# A nanobody interface with a bacterial DUF5666 domain-containing protein

Target, a DUF5666 domain-containing protein: MTRRHVWILLAGAAALAVSGAGRAHHSFQATYDEEAEPIEIEGVVKELVWRNPHSFLRVDVTEADGSVETWVLEWASINQLSEAQLTRTTLLPGQQIVASGLPPRDSGYNRLLLREVTRPSDGWAWRGRVR

Starting nanobody, numbered sequentially rather than by an antibody scheme: EVQLVESGGGLVQPGGSLRLSCAASDYSFSSYTMGWYRQAPGKGREFVAAIKYSGSTKYADSVKGRFTISRDNSKNTVYLQMNSLRAEDTAVYYCAAARAGRKTFDYWGQGTQVTVSS

Co-folded model of the target and the binder:
């Protein structure tokens, strides 16, 4: 009668936990529907995230059901925006804007790839392609 | 252009149930917020329920716990399950749609009558 049952468990692939957690660099085509008609939103600037490789504009949008949703508008690099004479203070929290851009392929996200943004208060505008 | 067609209305006794459906004619349905409104005779149109493109739901206080909104994007259809119906639920029920990010419902159906009577 053997009194020792030692089973060597195979150590699994725990070393793979490092992969995939970082920023996955998708083509815009994988994230946004470039063949869809651009959508337009209207809202209040929450934050301009000024960074590379892409800046983001966070906007509070009041939607038809009365809810307020934060939308994330993917924008250009700091270099591209600076060439258009934008700075990290060009759009400040509390400012009203109208924006349009390409919708995400997954409609469960409040995101767009920015094509145009205007500030009605002074007529400031930007139009372009983010790459 | 979006066309919305409601169905499933009818006459029901108090405490009964009905399920309303609203079929949309637009392939972009998955990006819409869908809503139900109702209007009793001589009264203004009243919010009942909404379901966002994200799946989040919102209800008027008068229907919470009794009504359930849901959607099936593969069928371009939104539903309103109405349980524990009361006489005050008697109204024409309208389906409404808004594109994501819009402040208003821009598209409306013709309505379906719900009558709760003993």
């Amino acid at each position: 009668m053997t009194r020792r049952h030692v089973w060597i468990l195979l150590a699994g692939a725990a070393a793979l936990a490092v992969s995939g957690a970082g920023r996955a660099h998708h083509s815009f085509q994988a994230t946004y529907d470039e063949e869809a008609e651009p959508i337009e939103i209207e809202g209040v600037v929450k934050e301009l995230v000024w960074r590379n490789p892409h800046s983001f504009l966070r906007v509070d949008v009041t939607e038809a059901d009365g809810s307020v949703e934060t939308w994330v508008l993917e924008w250009a690099s700091i270099n591209q925006l600076s060439e258009a004479q934008l700075t990290r203070t060009t759009l400040l929290p509390g400012q009203q804007i109208v924006a349009s851009g390409l919708p995400p392929r997954d409609s469960g996200y409040n995101r767009l790839l920015l094509r145009e943004v205007t500030r009605p208060s002074d007529g400031w505008a930007w139009r372009g392609r983010v790459r | 252009e979006v066309q919305l067609v409601e169905s499933g209305g009818g006459l029901v006794q108090p405490g009964g149930s009905l399920r309303l459906s609203c079929a949309a004619s637009d392939y972009s349905f998955s990006s819409y917020t869908m809503g139900w409104y109702r209007q009793a005779p001589g009264k203004g149109r009243e919010f009942v329920a909404a379901i966002k493109y994200s799946g989040s739901t919102k209800y008027a206080d008068s229907v919470k716990g009794r009504f359930t909104i849901s959607r099936d994007n593969s069928k371009n259809t939104v539903y309103l399950q109405m349980n524990s119906l009361r006489a005050e639920d008697t109204a024409v029920y309208y389906c409404a749609a808004a594109r994501a990010g819009r402040k208003t419902f821009d598209y409306w159906g013709q309505g379906t009558q719900v009558t709760v009577s003993s």

All structures and binding effects here are computed predictions, not measurements.

## CDR2 near the target's Glu69

The first candidate changes the nanobody's Ser54 to Glu, which seems to hurt predicted binding. The serine only grazes the target's Ser107 and Gly108, whereas glutamate puts a negative charge near the target's Glu69. Repulsion between the carboxylates is the probable cost, and the starting design remains the incumbent.

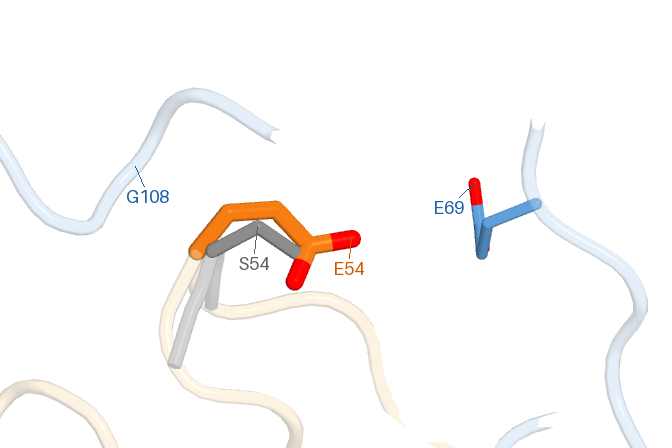
Ser54 to Glu near target Glu69 and Gly108, with the old side chain gray, the new one orange and target residues blue. Here and below, any dashes link polar atoms that lie close in one sampled model; the text goes by what most predictions agree on, which may be fewer bonds.

What Lys52 to Leu produces in the model is tighter binding. Lysine forms salt bridges with the target's Glu63 and Glu69; leucine instead packs against both and keeps the contact with Asp65. The binder's Tyr53 trades target Glu63 for Ile39 and Tyr109, and its Ala50 meets Asp65. Exposed salt bridges often barely repay the cost of shedding water, so a closer nonpolar fit may be worth more. Leu52 is carried forward.

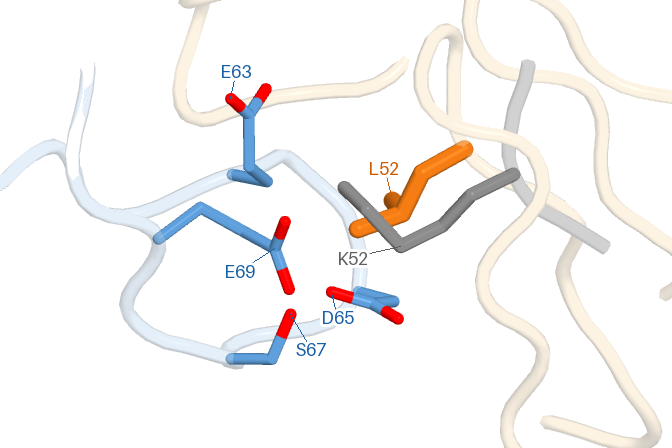
Lys52 to Leu with target Glu63, Asp65, Ser67 and Glu69.

## CDR1 and CDR3 contacts

The modeled complex suggests that Ser30 to Arg leaves binding about where the incumbent has it. Serine brushes the target's Ser107, while arginine forms a salt bridge with Asp33 and a hydrogen bond to the Pro104 backbone. However, the binder's Arg102 loses a salt bridge to target Glu40, which may offset the gain. Ser30 stays.

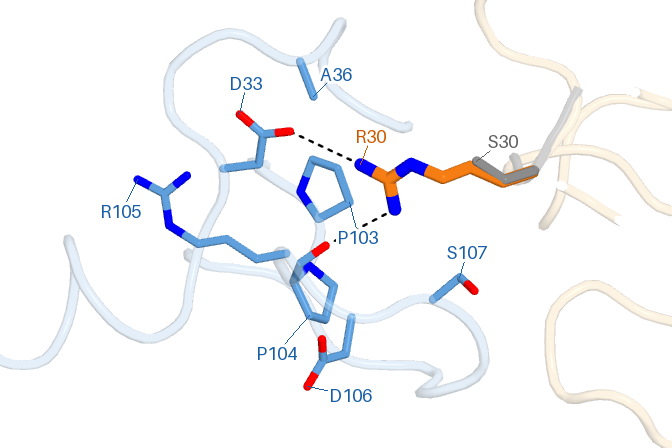
Ser30 to Arg with target Asp33, Pro104 and Ser107.

Combining Ser30 to Phe with Gly101 to Ile likely disfavors complex formation, and strongly. Phe30 hardly reaches the target's Ala36. Gly101 hydrogen-bonds through its backbone to target Glu63, whereas Ile101 bonds to the Glu40 backbone and packs on Ile41. The binder's Ala50 and Leu52 also lose packing. The added bulk may shift the nanobody, but neither replacement can be blamed separately, and both are dropped.

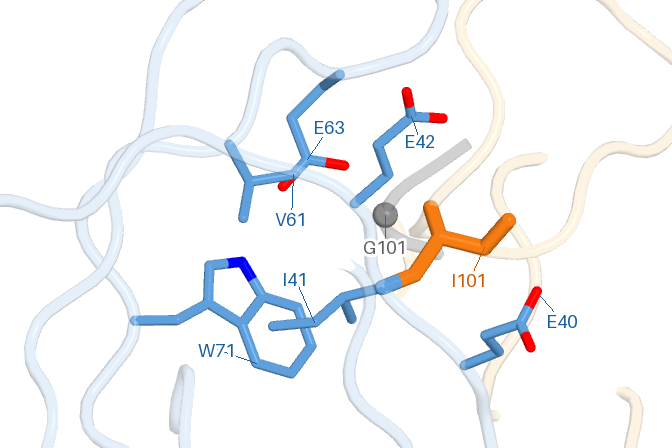
Gly101 to Ile with target Glu40, Ile41 and Glu63.

The Phe105 to Leu change seems to hurt predicted binding badly. The phenylalanine ring rests on the target's Ala64, but the leucine candidate has no reliably modeled placement, so its contacts cannot explain the result. The incumbent keeps Phe105.

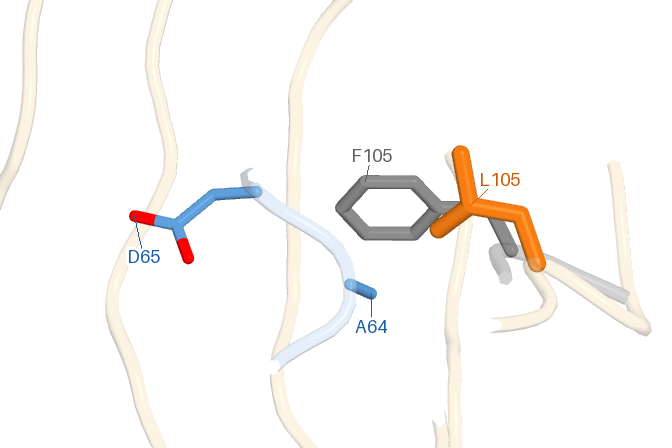
Phe105 to Leu with target Ala64 and Asp65.

## The CDR2 turn and the target's Ala64

What Ser54 to Gly produces is weaker predicted binding. In the incumbent, the Ser54 hydroxyl hydrogen-bonds to the target's Glu69. Glycine makes a backbone bond to target Asn110 instead, and the binder's Ser56 picks up Glu69. Together with the glutamate result, this suggests that a small, neutral hydrogen-bond donor suits the position. Ser54 is retained.

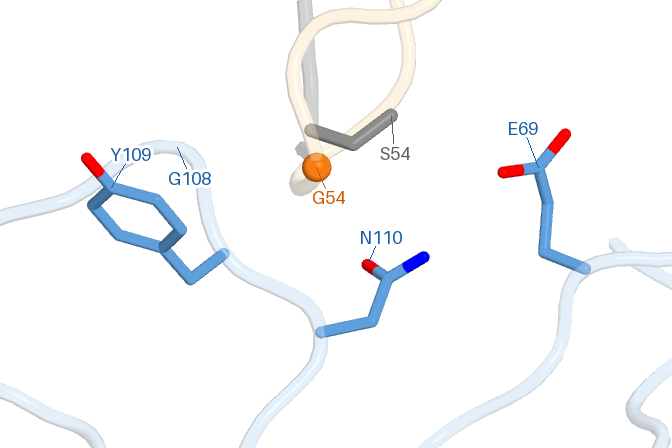
Ser54 to Gly with target Glu69, Gly108 and Asn110.

The modeled complex suggests that Gly55 to Arg tightens binding relative to the incumbent. Glycine has no lasting target contact, and arginine only skims Ser107 and Gly108. Elsewhere, the binder's Ser56 gains a hydrogen bond to Glu69 and its Ser31 packs on Ile39, but both also appear with Gly54, so they explain little. Positive charge near an acidic surface may help, though no direct contact shows why. Arg55 joins the incumbent.

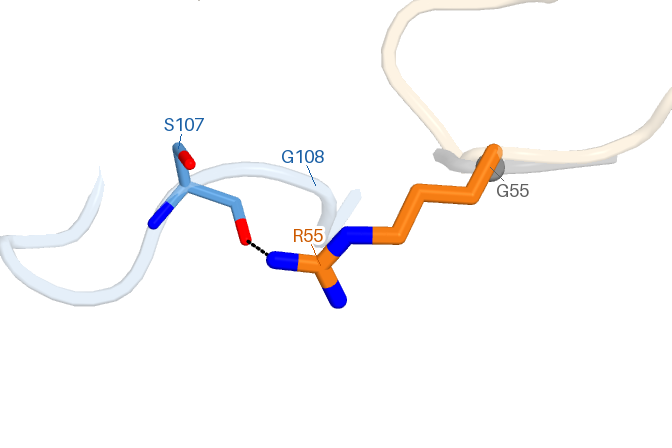
Gly55 to Arg with target Ser107 and Gly108.

Phe105 to Leu, now on the Arg55 background, likely disfavors complex formation. Leucine packs on the target's Ala64 as phenylalanine does, and the binder's Thr33 and Gly101 gain contacts. However, its Tyr53 loses a hydrogen bond to the target's Tyr109 backbone, and its Arg99 loses a salt bridge to Glu37. The larger ring may support the loop arrangement better, and Phe105 stays.

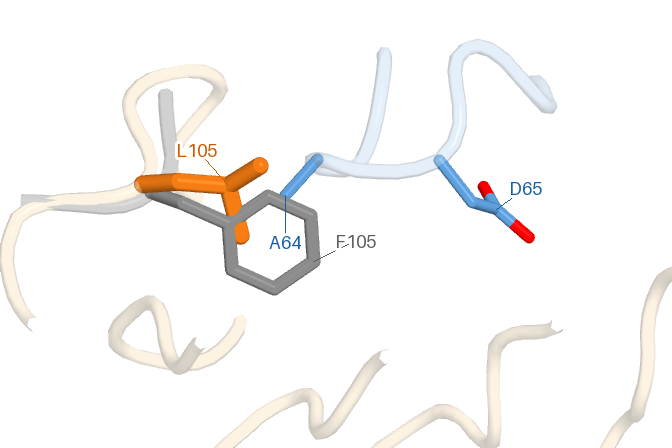
Phe105 to Leu on the Arg55 background, with target Ala64 and Asp65.

## CDR1 and CDR2 along the target's loops

Pairing Ser30 to Arg with Tyr53 to Phe seems to do little to predicted binding. Arg30 again reaches the target's Asp33 and Pro104. Phe53 keeps much of tyrosine's packing, including target Ile39, Trp71 and Tyr109, but the hydrogen bond to the Tyr109 backbone gives way to a backbone bond with Gly108. The binder's Ser56 also releases Glu69. The ring may matter more than its hydroxyl, although the paired replacements could mask each other. Neither is kept.

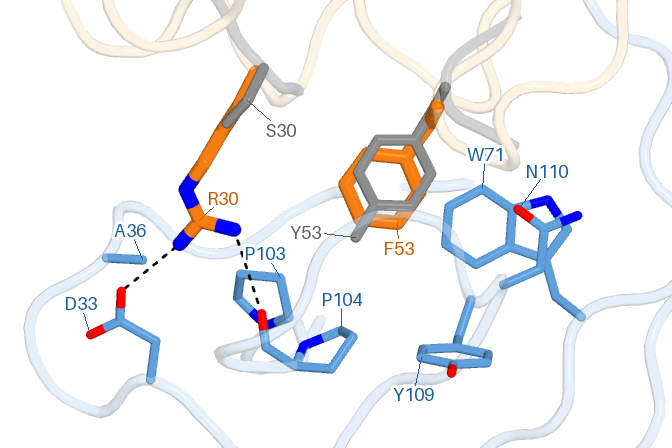
Tyr53 to Phe and Ser30 to Arg with target Asp33, Trp71, Pro104 and Tyr109.

What Ser30 to Thr produces in the model is essentially unaltered binding. Both side chains only graze the target's Ser107, so the extra methyl group apparently finds little to cover. A new contact between the binder's Phe47 and target Asp65 brings no evident benefit, and the incumbent stands.

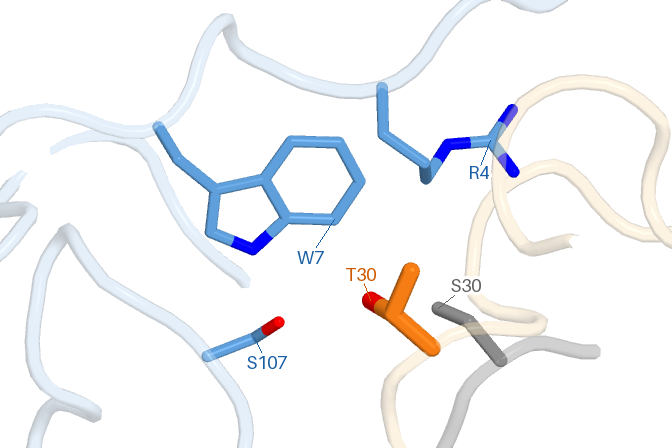
Ser30 to Thr with target Arg4, Trp7 and Ser107.

The modeled complex suggests that Leu52 to Gly greatly loosens binding. Leucine lies against the target's Glu63, Asp65 and Glu69, while glycine holds no steady contact. Acidic side chains have carbon stems that a nonpolar group can cover, and removing that cover probably leaves a gap. Leu52 remains.

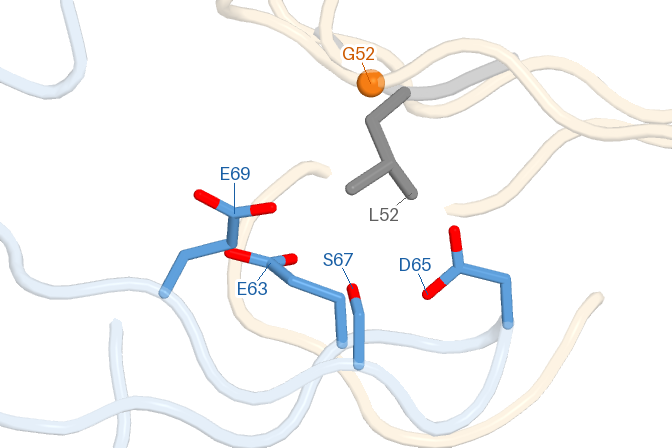
Leu52 to Gly with target Glu63, Asp65, Ser67 and Glu69.

## Around the target's Thr62, Glu63 and Trp71

Arg55 to Lys together with Lys103 to Tyr likely disfavors complex formation. Lys55 skims the target's Ser107 and Gly108 just as arginine does, and Tyr103 packs on Thr62 just as lysine does. The contacts therefore offer no explanation. Losing a positive charge near an acidic surface could contribute, but neither replacement is tested alone, and both are dropped.

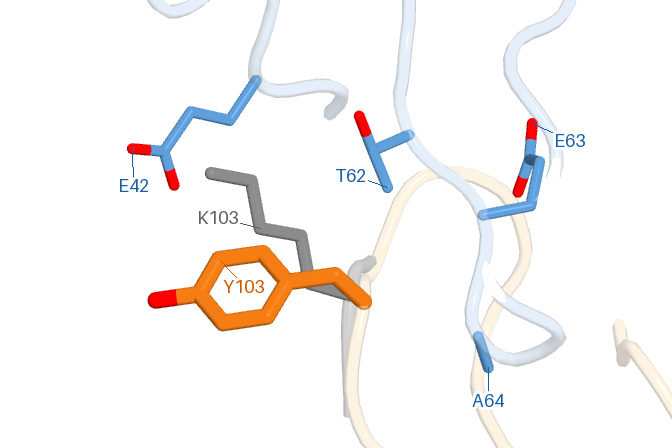
Lys103 to Tyr with target Glu42, Thr62, Glu63 and Ala64.

Combining Ser30 to Arg with Thr33 to Ser seems to help predicted binding. Arg30 forms its salt bridge to the target's Asp33 and now packs on Ser107, which serine only brushes. The binder's Thr33 lightly touches target Glu63 and Ala64, while Ser33 touches only Glu63; its Ser31 also leaves Ile39. Arg30 brings no clear gain in earlier candidates, so the smaller residue at 33 may let the loop settle. Ser33 is never tested alone, however, so the credit belongs to the pair. Both are carried forward.

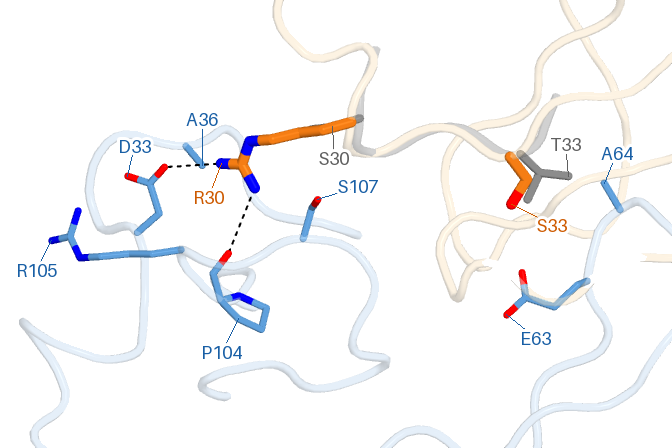
Ser30 to Arg and Thr33 to Ser with target Asp33, Glu63, Ala64 and Ser107.

What Gly101 to Ser produces is much weaker predicted binding. Serine keeps the backbone bond to the target's Glu63, adds a hydrogen bond to the Glu40 backbone and packs on Ile41. Elsewhere, the binder's Arg55 bonds to Ser107 and its Tyr53 loses Gly108. The added contacts do not account for so large a loss. As with isoleucine, a side chain here may crowd the target's strand or disturb a backbone shape that glycine adopts easily. Gly101 stays.

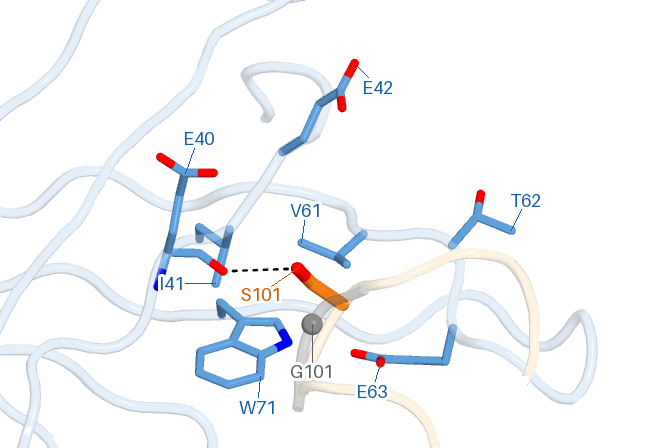
Gly101 to Ser with target Glu40, Ile41 and Glu63.

The modeled complex suggests that Tyr53 to Trp loosens binding. Tryptophan still packs on the target's Trp71, Ser107 and Tyr109, and extends to Ile39, Pro103 and Pro104. It gives up Gly108 and exchanges the hydrogen bond to the Tyr109 backbone for one to Asn110. Since phenylalanine appears tolerated without that bond, the larger ring's fit is the likelier problem. Tyr53 is retained.

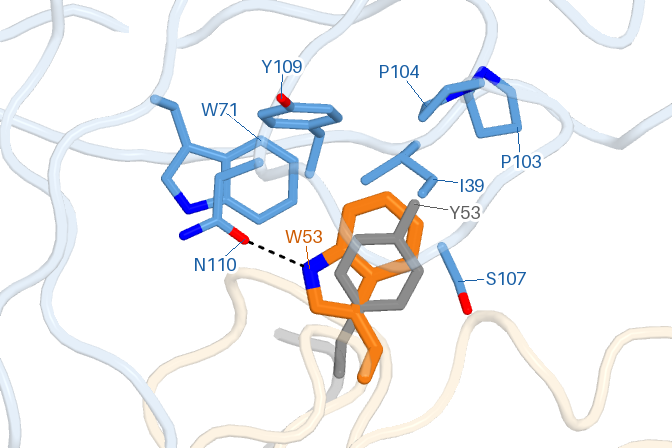
Tyr53 to Trp with target Ile39, Trp71, Pro103, Pro104, Tyr109 and Asn110.

## The whole interface

The best design carries Ser30 to Arg, Thr33 to Ser, Lys52 to Leu and Gly55 to Arg. It is predicted to bind far better than the starting nanobody, with a confidently modeled interface.

Final sequence: EVQLVESGGGLVQPGGSLRLSCAASDYSFRSYSMGWYRQAPGKGREFVAAILYSRSTKYADSVKGRFTISRDNSKNTVYLQMNSLRAEDTAVYYCAAARAGRKTFDYWGQGTQVTVSS

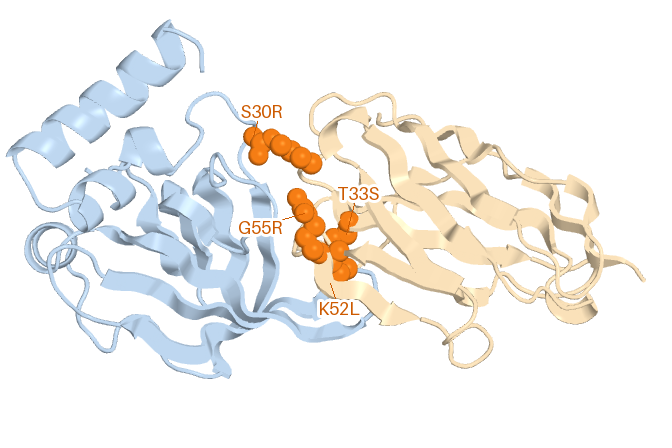
The final complex, with the target pale blue, the nanobody pale orange and side chains that differ from the start as orange spheres.

The predictions favor nonpolar packing on the target's acidic Glu63, Asp65 and Glu69 patch, with leucine at binder position 52 preferred to lysine or glycine. Beside it, they favor a single aromatic ring at 53 against target Trp71 and Tyr109, serine at 54 bonding to Glu69, and arginine over glycine at 55. In CDR1, Arg30 reaches target Asp33, but is favored only in combination with the binder's Ser33.

In CDR3, the predictions favor glycine at 101, bonded to target Glu63, and phenylalanine at 105, resting on Ala64. The binder's Arg99 salt bridge to Glu37, Ala100 packing on Trp71 and Arg102 backbone bond to Ala64 also support the modeled interface, though these positions are untested.

The choices to avoid, on these predictions, are negative charge or glycine at 54, an empty position 52, tryptophan at 53, leucine at 105 and even a small side chain at 101. Fit appears to matter more to this target than added contacts.